Scientist: What is the target?

Colleague: It is a quercetin dioxygenase-like cupin family protein from Pseudomonadota. The site is a largely hydrophobic face of strands, edged by loops.

Scientist: Here is the target sequence: MNRVFRLASILTAAMTLSAPLQSAKAADATHAASAVNLANGGRTAGTPPPAKDTVVLQRVPVAGTHREMGMGIAEFPPNAAKPRHKATGPEVAYVLEGEVTVQVDGQPDQIVHAGESYRMPANVVHVTKAGPAGAKVLATWAWTPGKPFNVAAPN

And the starting minibinder, 64 residues long: MSDEEEIEEIIEELREEFKEHFTEEFFEKAVKNHLEVVKELGLPPAFLKLFVELMLNMIIKLKQ

This is the structural model for those sequences.
Amino acid sequence: MNRVFRLASILTAAMTLSAPLQSAKAADATHAASAVNLANGGRTAGTPPPAKDTVVLQRVPVAGTHREMGMGIAEFPPNAAKPRHKATGPEVAYVLEGEVTVQVDGQPDQIVHAGESYRMPANVVHVTKAGPAGAKVLATWAWTPGKPFNVAAPN
Amino acid sequence: MSDEEEIEEIIEELREEFKEHFTEEFFEKAVKNHLEVVKELGLPPAFLKLFVELMLNMIIKLKQ
Repeated sequence: MNRVFRLASILTAAMTLSAPLQSAKAADATHAASAVNLANGGRTAGTPPPAKDTVVLQRVPVAGTHREMGMGIAEFPPNAAKPRHKATGPEVAYVLEGEVTVQVDGQPDQIVHAGESYRMPANVVHVTKAGPAGAKVLATWAWTPGKPFNVAAPN
Repeated sequence: MSDEEEIEEIIEELREEFKEHFTEEFFEKAVKNHLEVVKELGLPPAFLKLFVELMLNMIIKLKQ
């Protein structure tokens, strides 16, 4: 018996396991539009390739609030980035593979290696980019469904 | 019971749950990061346990 399956007992604390199907439906529409744009446009010269859209694995209601905790995997091709943006809620992330550099104006760059984690407070504008081997990141975030989570903040 | 006392109990429960899977250094950082999220969102301490278990159990599953 694999000790990992104690994960399922946590999720049953919500009485009904939040199935990823609801987030998959919304994510499918957004994902399809993003994938088409990436395939058609490619990269402009001098910009890093975009990170892949996050694949949502779980969504858990935060009881007694209008918030939801999400969890998903973001995959970064070699040298890919999530461009300058802010999230409307806090995030905690764990680097599964590779490494990322997190850039916040006015702060030293933070390099996060595989096996390490980092936290991003809500509404902090940042860039996240992978190194030459790419990266795979497990993220948890809190947000208010029905409102945007990632907000572009060019410049 | 104060929130601080409840948080301490939750941390010890989590430590026992995960001690064979993660180093103490990683565990304490994961707890600190999620505690800051709980505080930022103004949530009761019980959500610390939920958020830490959610992430750490998923890491265990993914690294099999």

How do they meet?

Colleague: The binder's helix 2 lies along the target's V92, R119 and P90, while helix 3 covers M69, M71, Y94 and L138. All structures and outcomes here are computed, with no binder made or measured. Each candidate is compared with the baseline, the best design so far.

Scientist: What happens with I60F and L62M?

Colleague: The candidate ranks worse. The binder's L62 rests against the target's I73, L96 and L138, and methionine loses L138. Position 60 has no lasting contact either way. Looser packing is plausible, but the two mutations can't be separated.

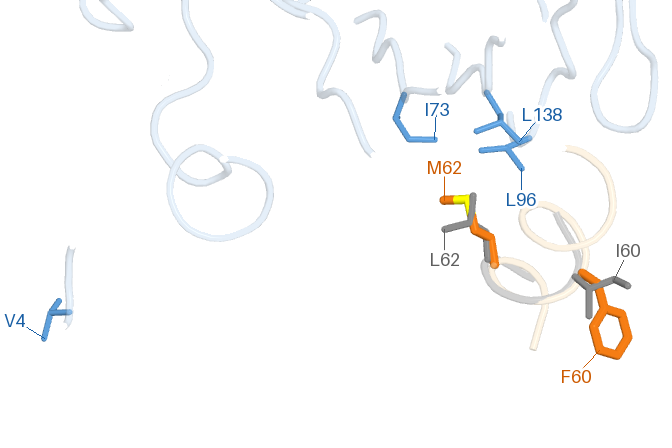
L62M and I60F near target I73, L96 and L138, with old side chains gray, new ones orange and target residues blue. Each close-up shows one of several predicted models, with close polar atoms joined by dashes; the text counts only contacts that most of the models share.

Scientist: And I60F with L43W?

Colleague: The predicted effect is negative. In the binder's loop, tryptophan keeps leucine's contact with the target's V62 and adds T65, R67 and A142. However, the binder's L41 loses R67 and its F47 loses A63, so the large ring may crowd its neighbors. F60 still makes no steady contact but could contribute.

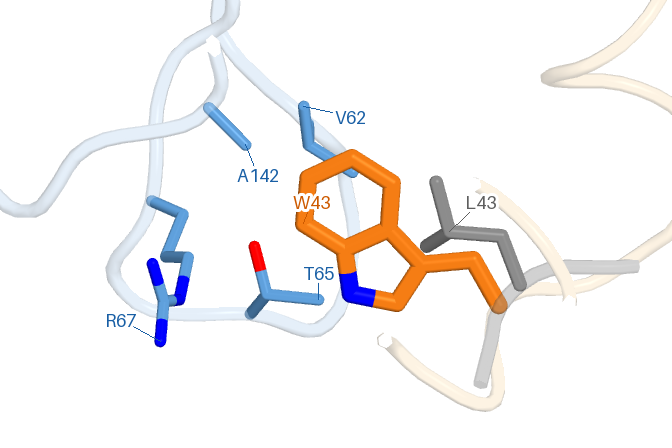
L43W beside target V62, T65, R67 and A142.

Scientist: How about E17K with F51I?

Colleague: That pair is expected to hurt. Position 17, in helix 1, stays clear of the target. Isoleucine at 51 keeps the target's M69 and adds T140, but the pose shifts, and the binder's F47 and L54 lose A63 and V60 respectively.

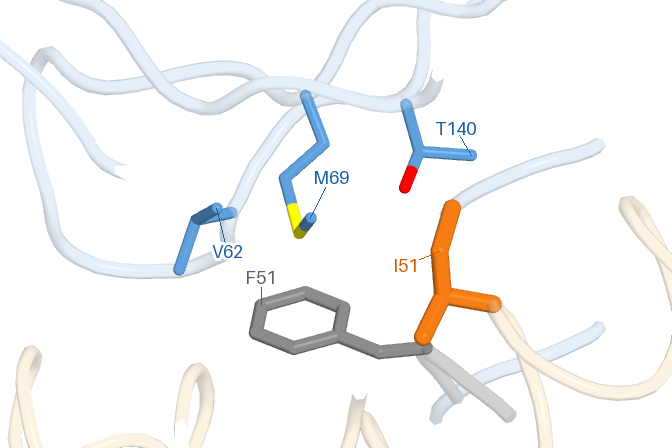
F51I near target V62, M69 and T140.

Scientist: What does F51I do alone?

Colleague: It also ranks worse, so the drop doesn't require E17K. I51 again touches the target's M69 and T140, and the binder's H34 gains a hydrogen bond to T140. Those gains don't explain the result; perhaps a broad ring fills this space better than a short, branched side chain.

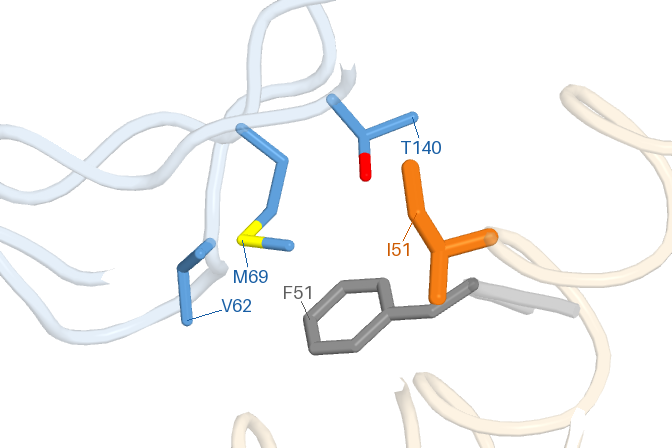
F51I alone, with target V62, M69 and T140.

Scientist: What about N33Q and I59T?

Colleague: They are predicted to diminish binding sharply, leaving no reliable pose. In the baseline, the binder's N33 lies against the target's V92 and R119 and hydrogen-bonds to S117, while its I59 meets Y94. A longer amide or a smaller, polar threonine could disturb either patch.

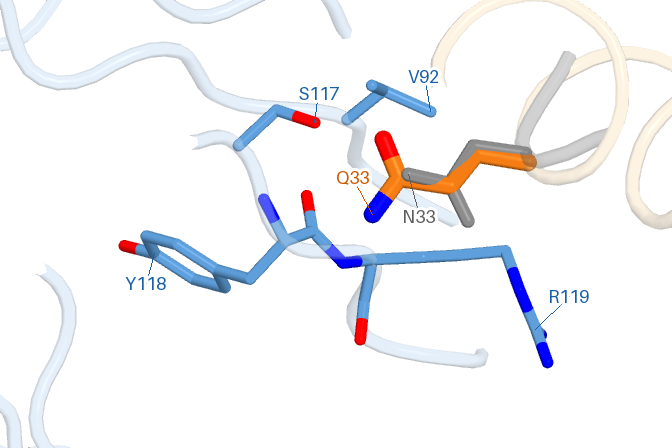
N33Q laid onto the baseline pose, near target V92, S117 and R119.

Scientist: And E40Y, in helix 2?

Colleague: It ranks far worse. The glutamate lies against the target's P90 and P121 and hydrogen-bonds to the backbone of A122. Tyrosine touches P90 and A122 but bonds to the T88 backbone instead, and the binder shifts. The original bond may anchor this end of the helix.

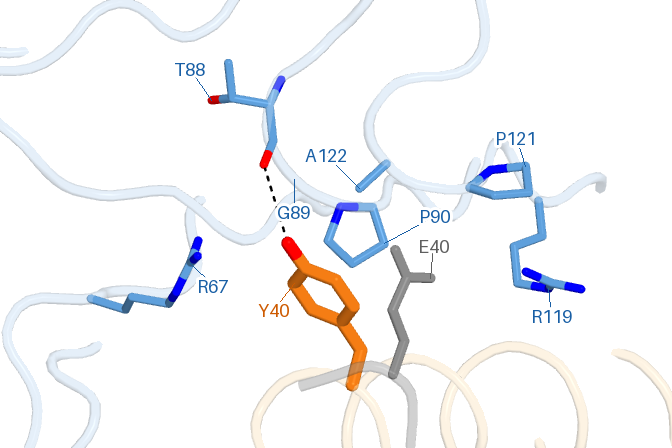
E40Y among target T88, P90, P121 and A122.

Scientist: What comes of K61R with K63I?

Colleague: The predicted effect is strongly negative. Arginine at 61 grazes the target's Q58, where lysine had no steady partner. Position 63 trades a faint touch on the target's Y94 for packing against R3, and the pose moves. Which mutation is responsible is unclear.

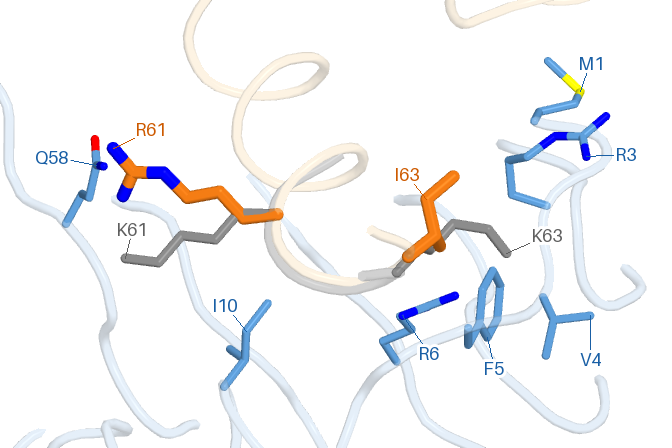
K63I and K61R near target R3 and Q58, with the old binder laid onto the new pose.

Scientist: How does E40F fare?

Colleague: It is expected to hurt badly. The ring meets the target's G89, P90 and A122 but cannot form glutamate's hydrogen bond. The binder shifts, and its L41 leaves P90. As with tyrosine, aromatic packing seems a poor substitute for the carboxylate.

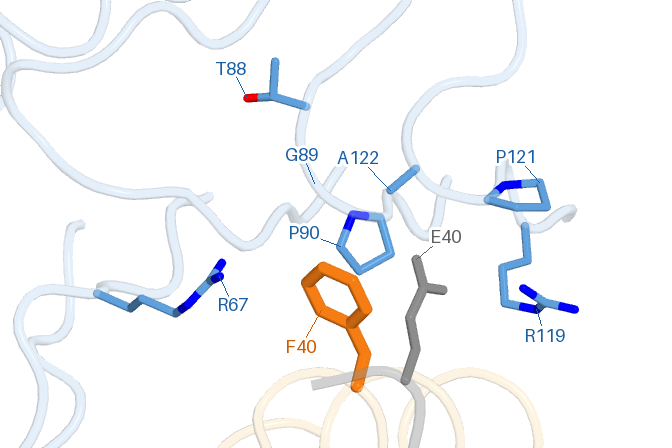
E40F beside target G89, P90, P121 and A122.

Scientist: And N57P with L62N?

Colleague: That candidate ranks far worse, with no trustworthy pose. The binder's N57 has no steady target contact, but proline there could break helix 3. Asparagine at 62 replaces the leucine that covered the target's hydrophobic I73, L96 and L138. Either could be damaging.

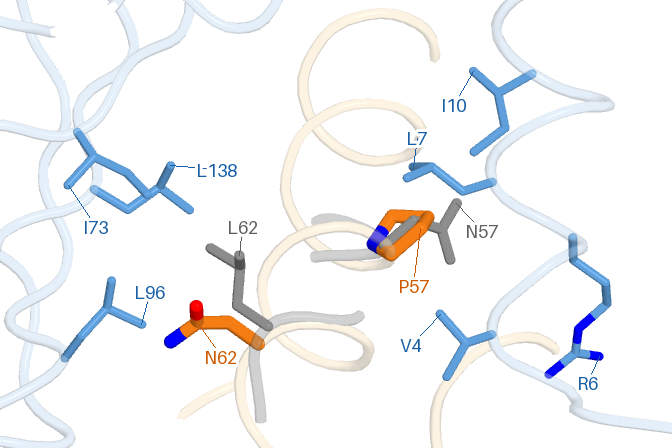
L62N and N57P laid onto the baseline pose, with target I73, L96 and L138.

Scientist: What about K29L?

Colleague: It is predicted to diminish binding greatly. Lysine only brushes the target's S117, whereas leucine packs against it. The pose shifts, and the binder's L54 moves from V60 to M69. The contacts don't explain so large a drop, though this edge may prefer a long, polar side chain.

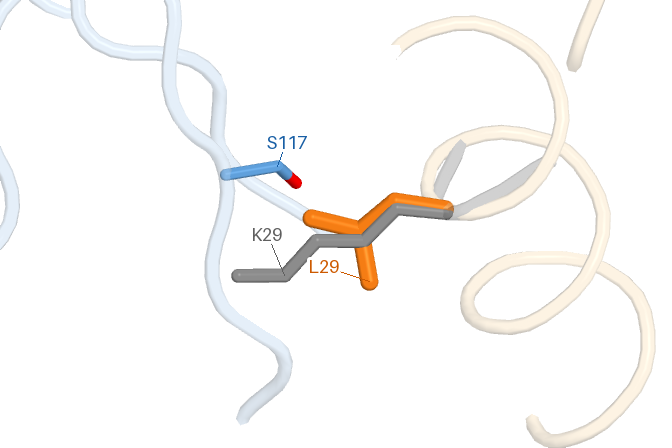
K29L beside target S117, with the old binder laid onto the new pose.

Scientist: And I60T?

Colleague: It ranks about the same, so the baseline stays. Neither side chain holds a contact with the target, which may explain the tolerance, although the pose shifts and the binder's L50 settles against V60.

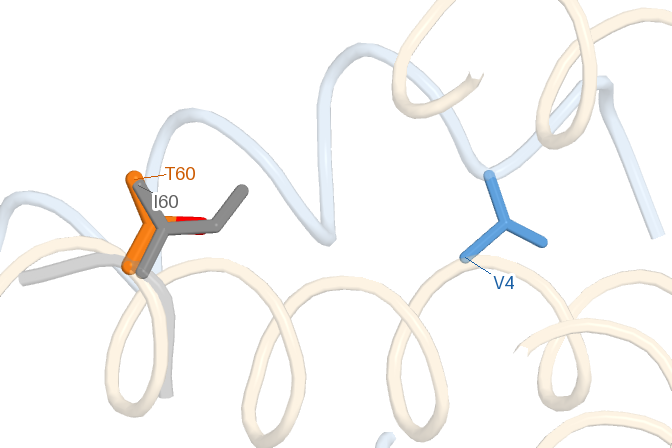
I60T with target V4.

Scientist: What do K29R and N57R do together?

Colleague: The predicted effect is neutral. Arginine at 29 skims the target's S117 as lysine does, and position 57 remains unengaged. Keeping a long, positively charged side chain at 29 appears acceptable. The starting design is still the baseline.

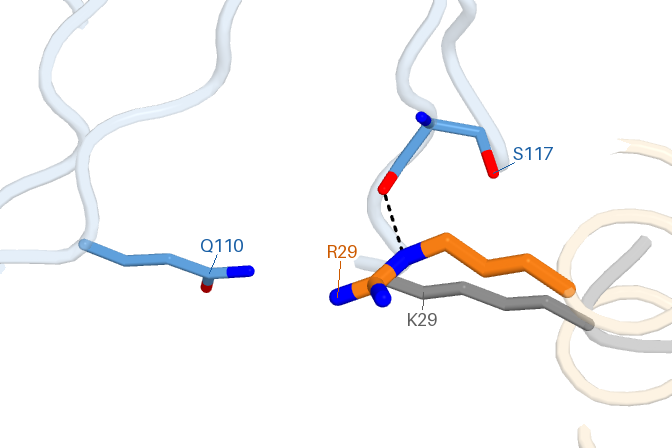
K29R near target Q110 and S117.

Scientist: What about L50F, in helix 3?

Colleague: It is predicted to boost binding, and this candidate becomes the baseline. Leucine scarcely reaches the target's V60, while phenylalanine packs against it. The larger ring probably fills a hydrophobic gap at the edge of the interface.

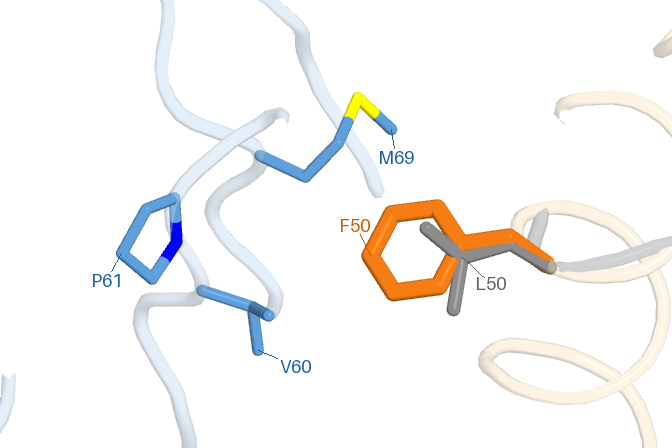
L50F near target V60, P61 and M69, with the old binder laid onto the new pose.

Scientist: With F50 in place, how does E40K do?

Colleague: It ranks far worse and yields no dependable pose. The baseline's glutamate touches the target's P90 and bonds to the A122 backbone. Like the two aromatics, lysine lacks the carboxylate that presumably accepts that bond, and it brings positive charge near the target's R119.

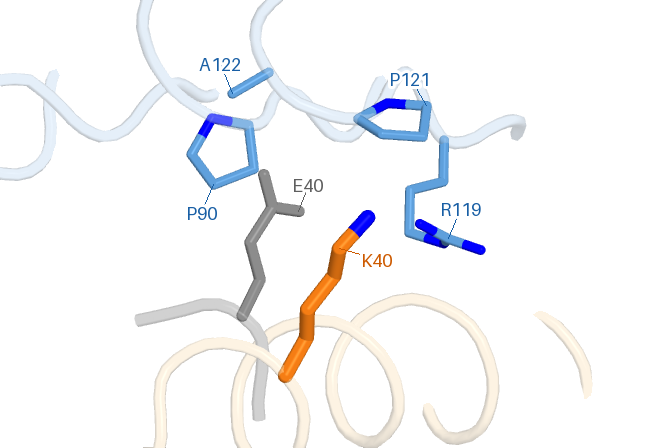
E40K laid onto the baseline pose, near target P90, R119 and A122.

Scientist: And L54Q with M55F?

Colleague: The pair is expected to help, and both join F50 in the baseline. Glutamine at 54 keeps the target's M69 and M71 and adds V60. F55 meets the same V92, A93, Y94 and T140 as methionine, perhaps more snugly. The binder's L41 also gains a backbone hydrogen bond to R67, though it loses A142. Neither mutation can be credited alone.

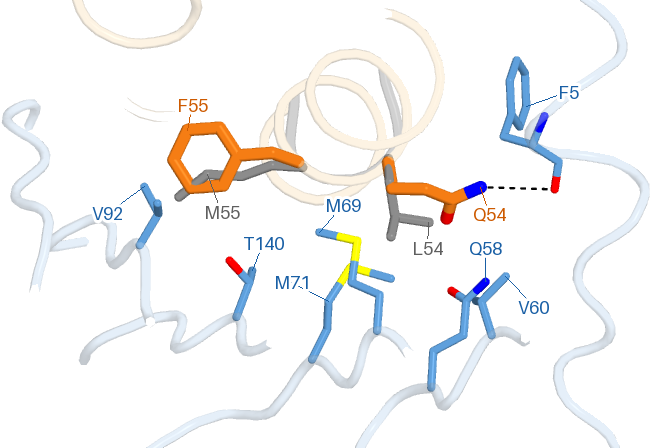
M55F and L54Q among target V60, M69, M71, V92 and T140.

Scientist: What happens with F26M and E53Q?

Colleague: The ranking is essentially unchanged, so neither is kept. The binder's F26 covers the target's Y94, E116 and S117, while methionine retains only Y94, and the binder's K29 loses its hydrogen bond to the S117 backbone. Position 53 has no steady contact either way. The lost contacts may be peripheral.

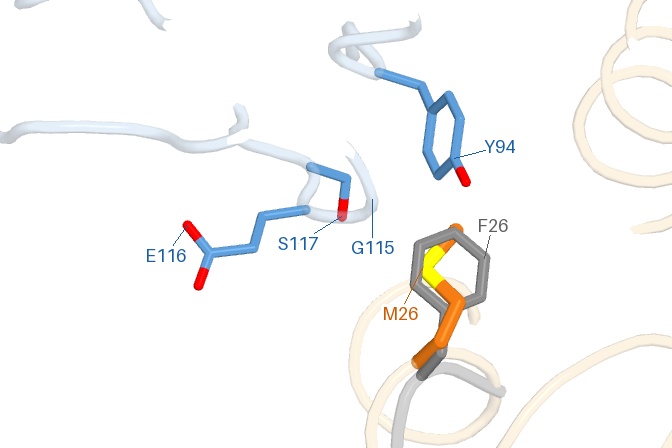
F26M near target Y94, E116 and S117.

Scientist: And N33E with M58V?

Colleague: They are expected to make little difference, and the baseline stands. E33 keeps the target's V92 and R119, adds Y118 and hydrogen-bonds to S117. The shorter V58 keeps the target's M71 and L138 but loses L57 and Q58. A gain and a loss may cancel, or both may be minor.

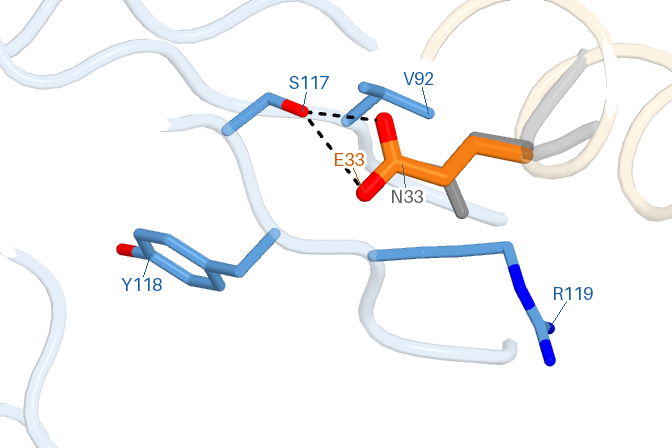
N33E among target V92, S117, Y118 and R119.

Scientist: Which design is best overall?

Colleague: The one carrying L50F, L54Q and M55F, which ranks far better than the start and has a confidently predicted interface.

Its sequence is: MSDEEEIEEIIEELREEFKEHFTEEFFEKAVKNHLEVVKELGLPPAFLKFFVEQFLNMIIKLKQ

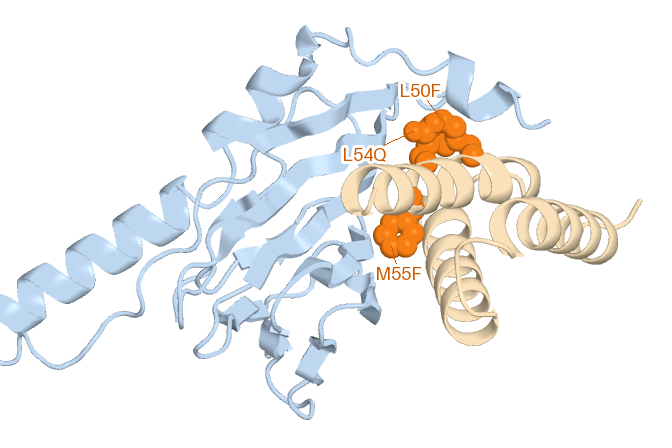
The final complex, with the target pale blue, the binder pale orange and the changed side chains as orange spheres.

Scientist: So what does this target want from a binder?

Colleague: The predictions favor a helix 3 rich in aromatic side chains against the target's strands: F50 on V60, F51 on M69 and, as a pair, Q54 by M71 with F55 on V92 and Y94. The binder's M58, I59 and L62 extend this hydrophobic surface toward the target's Y94, L96 and L138, though their mutations appear only in combinations.

On helix 2, the predictions favor glutamate at 40, bonded to the target's A122 backbone, and a long, positive side chain at 29, near S117. Position 33 appears to accept asparagine or glutamate beside the target's R119.

They argue against aromatics or lysine at 40, leucine at 29 and isoleucine at 51, and less certainly against proline within helix 3 or a polar residue at 62. Extra contacts alone are a poor guide, since several candidates gain them and still rank worse.